The starting design was a 63-residue minibinder against endoribonuclease YbeY from Synergistota.

Target sequence: MKVHLRLDNSEDADPASRAPLGDMLTAADGVLSAAFQELALPETLPPSAEISVTLLSLDEMEEQNRLHRGLAEPTDVLSFPMWEEDGEFRPDKGMPVLPLGDIVICPEYVRKNAPSEQAFLEEMALMVAHGFLHLLAWDHDTDERRTAMEAAQEKIRRALLDAAVRSGEGGVKS

Starting binder: MPPEYIRIYPNLSEYETDEGRLELLQIRIEIDGRIIWILIFFDNGEPIRLFIKTSDGVLFEWR

Computed backbone of the complex, before any changes:
Amino acid sequence: MKVHLRLDNSEDADPASRAPLGDMLTAADGVLSAAFQELALPETLPPSAEISVTLLSLDEMEEQNRLHRGLAEPTDVLSFPMWEEDGEFRPDKGMPVLPLGDIVICPEYVRKNAPSEQAFLEEMALMVAHGFLHLLAWDHDTDERRTAMEAAQEKIRRALLDAAVRSGEGGVKS
Amino acid sequence: MPPEYIRIYPNLSEYETDEGRLELLQIRIEIDGRIIWILIFFDNGEPIRLFIKTSDGVLFEWR
């Protein structure tokens, strides 16, 4: 299964929020495709899947968090899985491309808690990894599920950061 | 009673295939914390599939 990540900024979000993420997001499709294969998901699925990542402003994320969770405050990430039914991943098998759902991230919120650009990039990679697993109906509602999710999440986070470094190094020996 | 909040989040994606262009219009609708998904697939501009679903399952399907 090939995973396609679409990245957009909302109209109110700062377009510069995307620029620091460039190499990581360019490499994301390969990383997420490999992760999807390793998760041993059941049955025949469509040849490709799509996830949507949207970068929101603080105000937009506060509105989303209010609508979705009833909390009038911003947060770092929210996920909207399309195929979660009773805590299980139950996708339609007949689609030409399988949309997995939406991930919304507030980079301004993440940056406020990041002491450096490197810390910001590490947290953004974590948000993408976390959101991706939630779209596959992973959850951390038990100690066992929390441990498994944290391990898978860390592996994806690391792969995103490593792929970004390799992409940048590939252009370095100018 | 009418819902207090309705929010609509459309996303249009395009894919090139051997048969031409495949488009996916995906729409997430939030109504007071409940989510409805609408998916429309287009094959070279012609709608070929429609799905409407909630957390409870598929509400409507056309092919």

The binder lay with its sheet against the target. Its first strand ran past target R6, E50 and Q64, while hydrophobic side chains on its middle strands covered target F80, M82 and the M95–P99 loop. All structures and binding outcomes here were computed, not measured. Each variant was compared with its parent, the best design up to that point, and mutations always refer to the binder.

## Variant 1: P10E

Binder P10, on the first strand, had no lasting target contact. The P10E variant was predicted to engage the target about as strongly as the parent did. Glutamate found no partner either, which may explain the tie, and it was not kept.

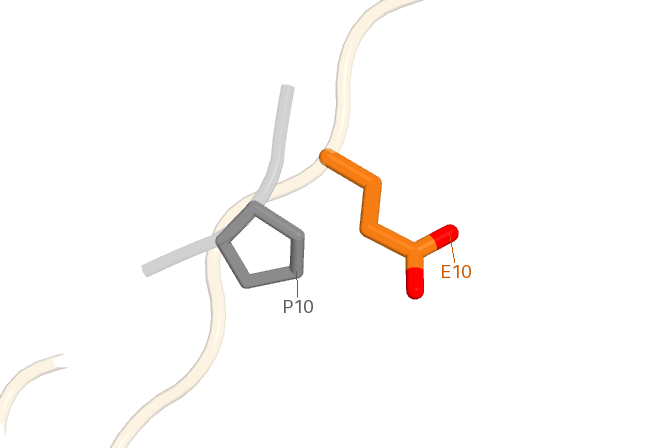
P10E, with the old side chain gray and the new one orange; target residues, blue in other close-ups, are too distant to appear. Here and below, any dashes link polar atoms that lie close in one sampled model; the text counts only contacts that most of the models share.

## Variant 2: Y9R

Binder Y9, next along the strand, hydrogen-bonded to target Q64. In the prediction, Y9R seemed to bind about as strongly as the parent. Arginine formed a salt bridge with target D8, perhaps an even trade of polar contacts. The parent stayed.

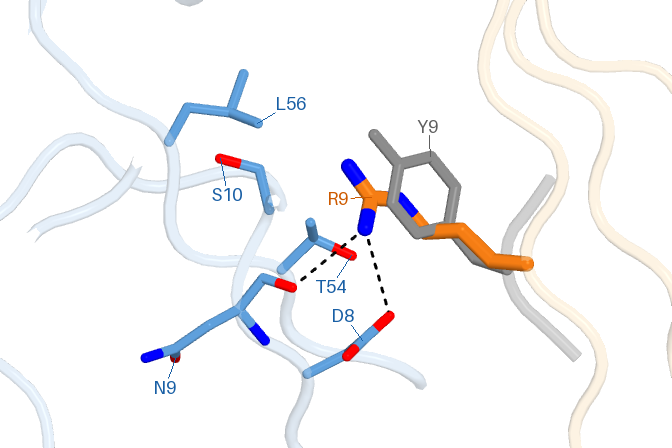
Y9R near target D8 and T54, with the old binder overlaid on the new pose.

## Variant 3: R7L, L12V

The first strand was changed by R7L and L12V, where R7 had paired with target E63 and the L12 backbone had bonded to target R6. No net effect on binding was predicted, and neither was kept. Valine preserved the backbone bond, while leucine made no lasting contact, suggesting that this salt bridge was dispensable.

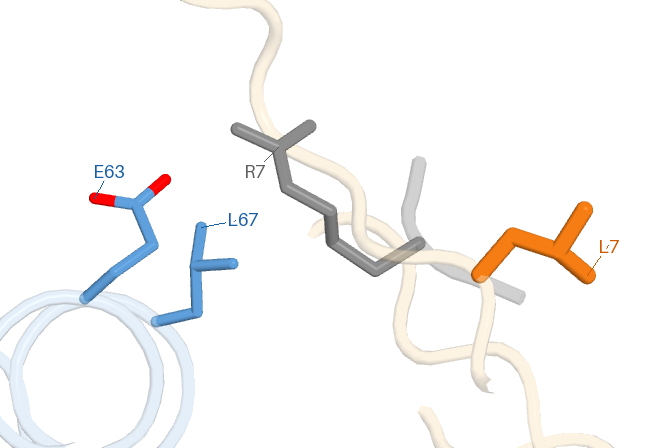
R7L beside target E63 and L67.

## Variant 4: R28V, K53T

Binder R28, on the second strand, touched target F80 and paired with D102; binder K53, on the fourth, met target M82 and W83. R28V with K53T was flagged as probably indistinguishable from the parent in predicted binding, and dropped. Valine only grazed target D102, and threonine retained M82. The pose shifted and binder R7 took over the salt bridge, possibly compensating.

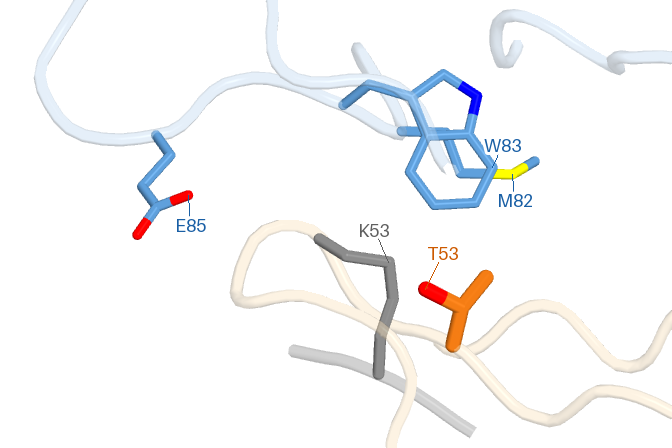
K53T with target M82, W83 and E85.

## Variant 5: N11H, L39F, F51E

Binder N11 hydrogen-bonded to target R6 and E50, while binder L39 and F51 lay on the hydrophobic patch around target M95. The N11H, L39F, F51E variant was predicted to engage far less strongly than the parent and was dropped. No reliable pose emerged to explain this. A charge on that patch could be costly, but no mutation was isolated.

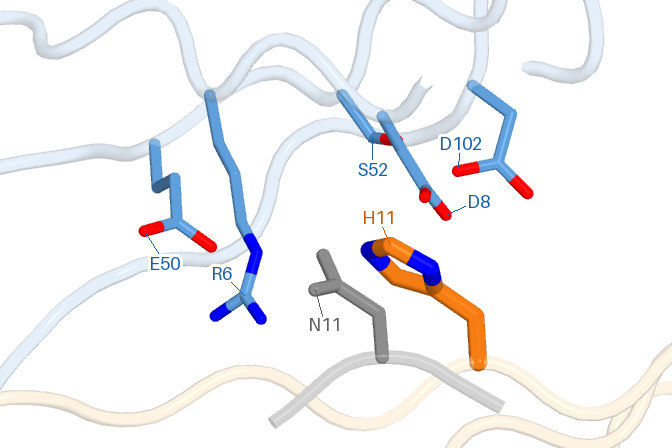
N11H with target R6, D8 and E50.

## Variant 6: Y9N

Y9N replaced the tyrosine that bonded to target Q64. This variant seemed, as modelled, to bind more strongly than the parent. Asparagine rested against target R6, and binder E4, Y5 and P10 gained contacts, although others were lost. A small polar side chain may have let the strand settle better than tyrosine or arginine did. This became the parent.

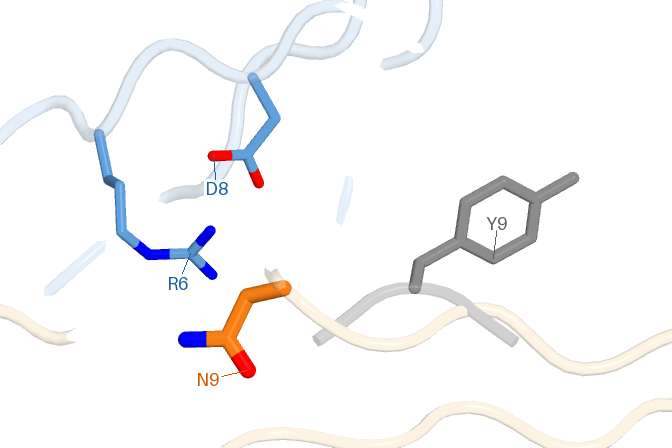
Y9N near target R6 and D8, with the old binder overlaid on the new pose.

## Variant 7: L24Y, R28I, I35L

The middle strands received L24Y, R28I and I35L. Binder L24 had touched target P99, R28 had reached target Q64, F80 and D102, and I35 had met target F80. Impaired binding was predicted, so the parent stayed. Leucine held target F80 and isoleucine touched D102 without a salt bridge. Tyrosine lay against target E50 instead of P99, one plausible cause among these changes.

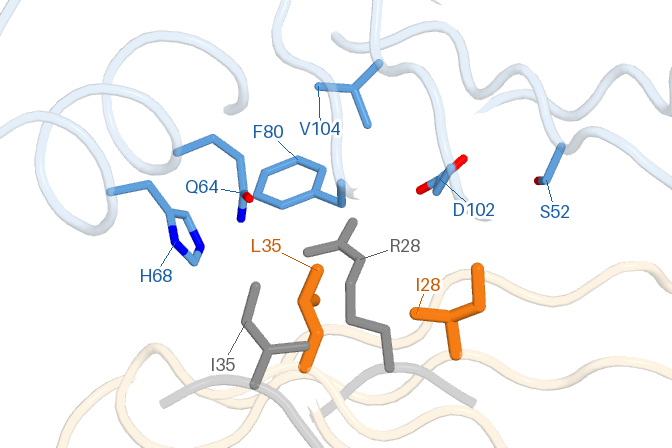
R28I and I35L with target Q64, H68, F80 and D102.

## Variant 8: L24N

L24N alone replaced the second-strand leucine resting on target P99. It was flagged as probably far looser than the parent in predicted binding, and dropped. Asparagine only brushed target E50 and P99. A polar amide was presumably a poor substitute for leucine against the nonpolar proline ring.

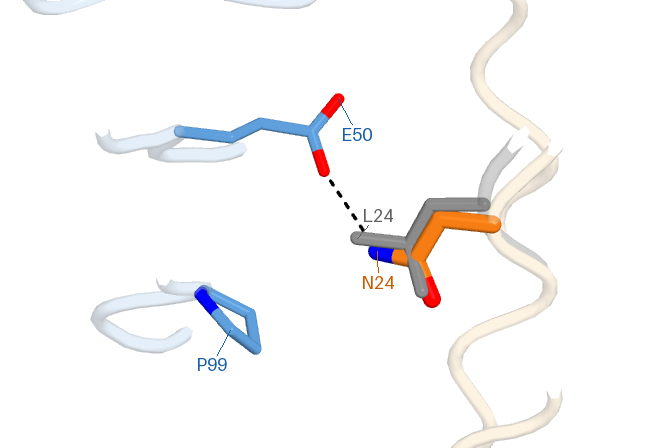
L24N with target E50 and P99.

## Variant 9: R28T

Binder R28 contacted target Q64, F80 and D102. The R28T variant was computed to engage about as strongly as the parent did. Threonine hydrogen-bonded to target D102, so a short hydroxyl side chain apparently could stand in for the salt bridge. The parent was retained.

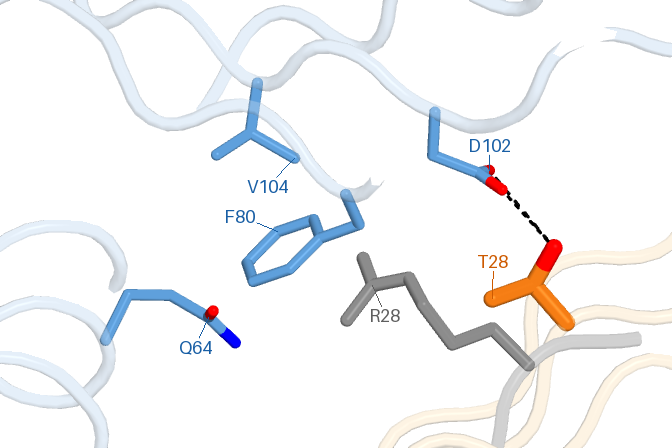
R28T with target Q64, F80, D102 and V104.

## Variant 10: Y5R, R7K

Binder Y5, in the opening loop, leaned on target Q64 and L67, and binder R7 paired with target D8. Y5R with R7K appeared in the prediction to bind far less strongly than the parent, and was dropped. The new arginine paired with target E63 but approached the positive R66, while lysine made only glancing contact. Repulsion and lost packing may both have contributed.

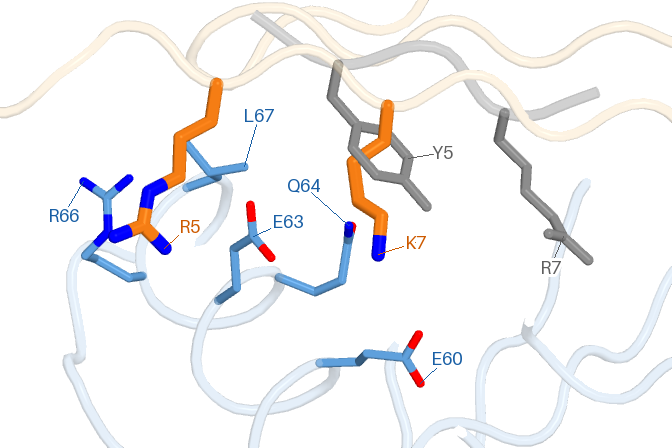
Y5R and R7K near target E63, R66 and L67, with the old binder overlaid on the new pose.

## Variant 11: P10E, F51M, S55R

The binder was changed by P10E, F51M and S55R. P10 had touched target D8, fourth-strand F51 had covered target M95 and P96, and loop residue S55 had no stable partner. Enhanced binding was predicted, and all three were carried forward. Methionine met target W83 and M95, arginine skimmed F80 and E84, and glutamate had no lasting contact. Flexible methionine may have suited the patch, but its contribution was not isolated.

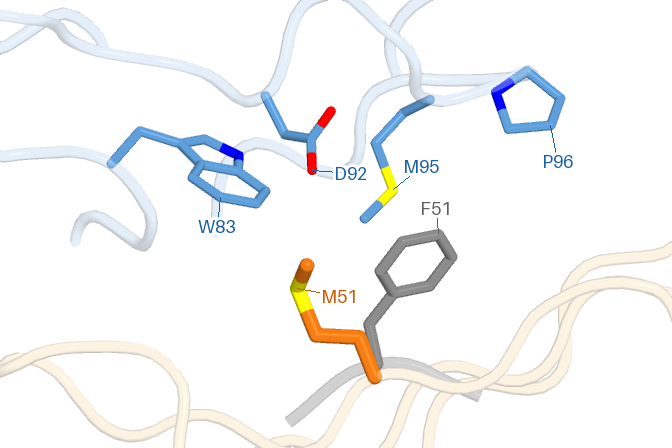
F51M with target W83, M95 and P96.

## Variant 12: L24V

L24V shortened the binder side chain lying on target P99. The prediction flagged it as probably looser than the parent, which stayed. Valine touched target V97 instead, and binder Q26 lost its bond to target E50. Hydrophobicity alone seemed insufficient without leucine's reach.

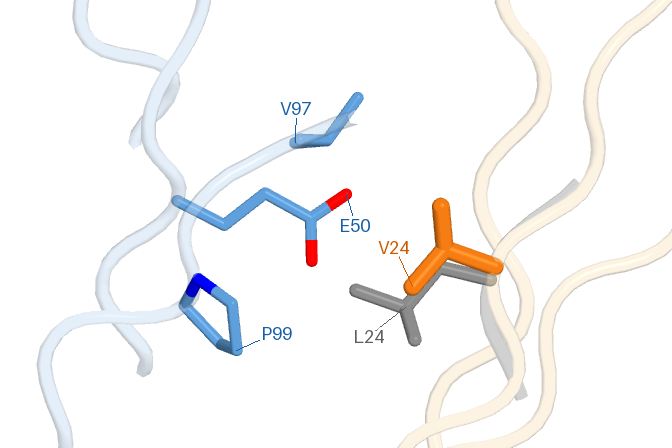
L24V with target E50, V97 and P99.

## Variant 13: Y15G, R28S

Binder Y15, on the first strand, lay against target H4 and V97 and bonded to E50; binder R28 paired with target D102. The Y15G, R28S variant was predicted to engage far less strongly than the parent and was dropped. Glycine lost those contacts, whereas serine bonded to target D102 as the tolerated threonine had. The missing tyrosine was therefore the likelier cause, though untested alone.

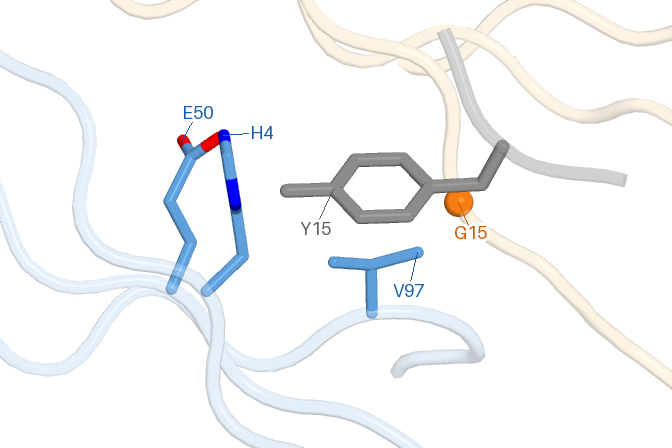
Y15G with target H4, E50 and V97.

## Variant 14: Y15H, R49F, K53W

Y15H replaced the same tyrosine, alongside R49F and K53W on the fourth strand. R49 had bonded to target D92 and G94, and K53 had met target M82 and W83. As modelled, the variant seemed to bind far less strongly than the parent, and was dropped. Histidine kept target E50 and V97 but lost H4, phenylalanine moved onto M95, and tryptophan preserved lysine's contacts. These changes did not clearly explain so large a decline.

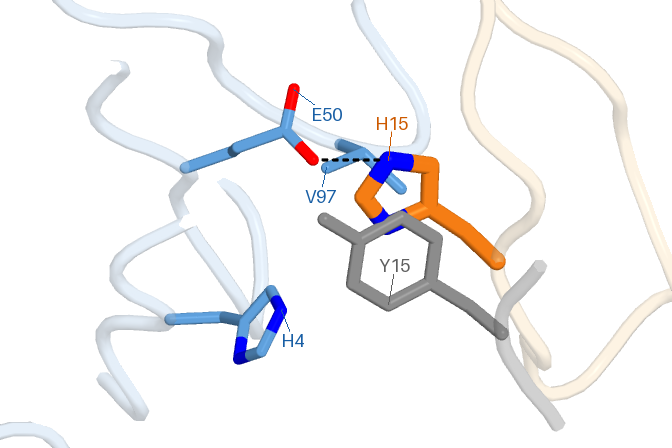
Y15H with target H4, E50 and V97.

## Variant 15: R28T, R49M

The binder received R28T and R49M, replacing arginines paired with target D102 and D92, respectively. The computed result was enhanced binding, and this became the parent. Threonine bonded to target D102 and methionine lay against M95. The first strand gained hydrogen bonds to target V53 and T54 as binder Y5 left the target helix. Since R28T alone had been neutral, R49M probably helped, although the parent had changed in between.

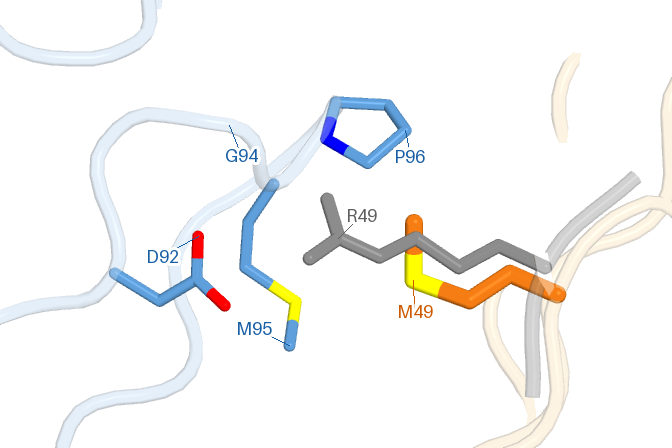
R49M with target D92, G94, M95 and P96.

## Variant 16: N9R, E10P

Binder N9 bonded to target V53 and T54, and the binder E10 backbone bonded to target D8 and N9. N9R with E10P was flagged as probably looser than the parent in predicted binding, and dropped. Arginine kept target T54 and paired with D102, but proline had no lasting contact. Lacking a backbone NH, proline may have disrupted bonding that was absent when P10E first proved neutral; arginine's bulk could also have mattered.

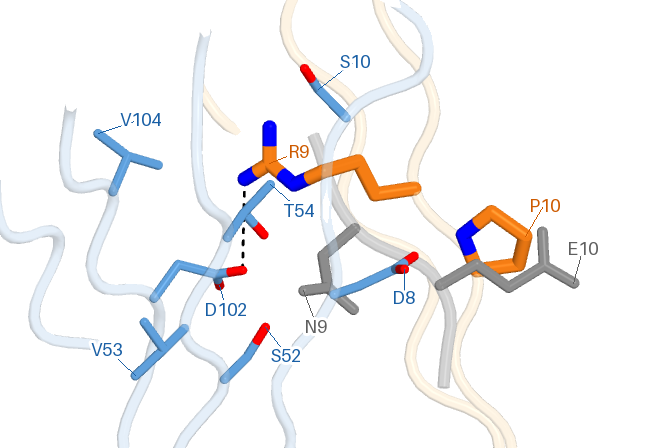
N9R and E10P with target D8, V53, T54 and D102.

## Variant 17: E10D, Q26D

Binder E10 ran along target D8–S10, and second-strand Q26 bonded to target S52 and D102. The E10D, Q26D variant was predicted to engage less strongly than the parent and was dropped. Binder D10 only grazed target D8, while binder D26 sat near target E50. Repulsion between acids and a loosened first strand were both plausible causes.

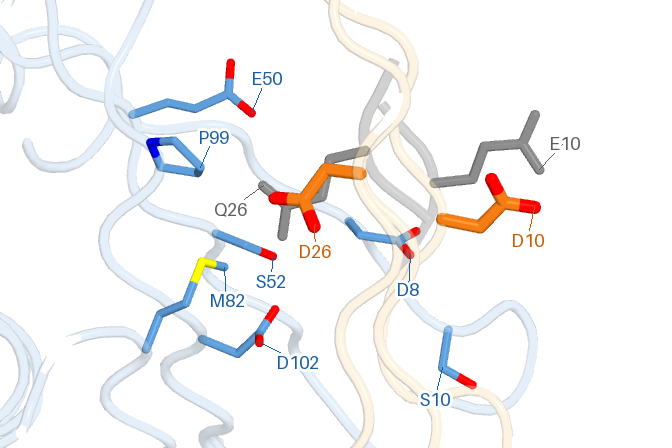
Q26D and E10D with target D8, E50, S52 and D102.

## The final design

Variant 15 was the best overall, with far stronger predicted binding than the start and a confidently modelled interface. It carried Y9N, P10E, R28T, R49M, F51M and S55R.

Final binder: MPPEYIRINENLSEYETDEGRLELLQITIEIDGRIIWILIFFDNGEPIMLMIKTRDGVLFEWR

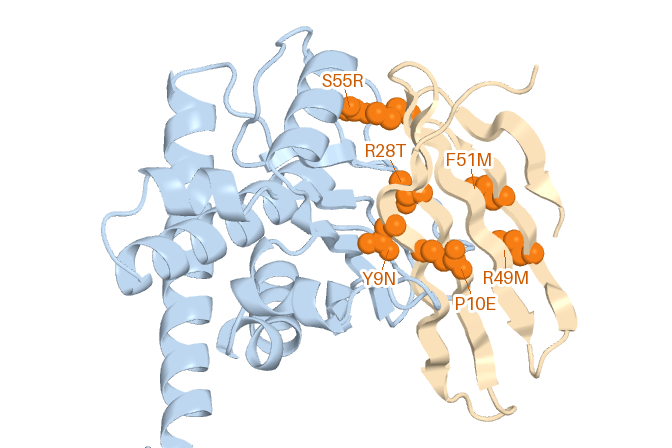
The final complex, with the target pale blue, the binder pale orange and side chains that differ from the start as orange spheres.

The predictions favored a hydrophobic sheet face over target F80, M82 and M95–P99. Binder position 24 did best with leucine, and the best design had methionines at 49 and 51 against target M95. Binder I35, W37, L39 and F41 completed that face, though none was tested alone.

Beside it, the predictions favored mostly neutral hydrogen-bonding side chains: asparagine at binder 9 for target V53 and T54, tyrosine at 15 for target H4, E50 and V97, and glutamine at 26 for target S52 and D102. Binder position 28 accepted threonine or arginine, and glutamate at 10 bonded through its backbone.

They disfavored a shorter or polar residue at binder 24. With less certainty, because the mutations came in groups, they also argued against replacing binder Y15, putting proline into the bonded first strand, and placing an acid on the hydrophobic patch or like charges beside target E50 and R66.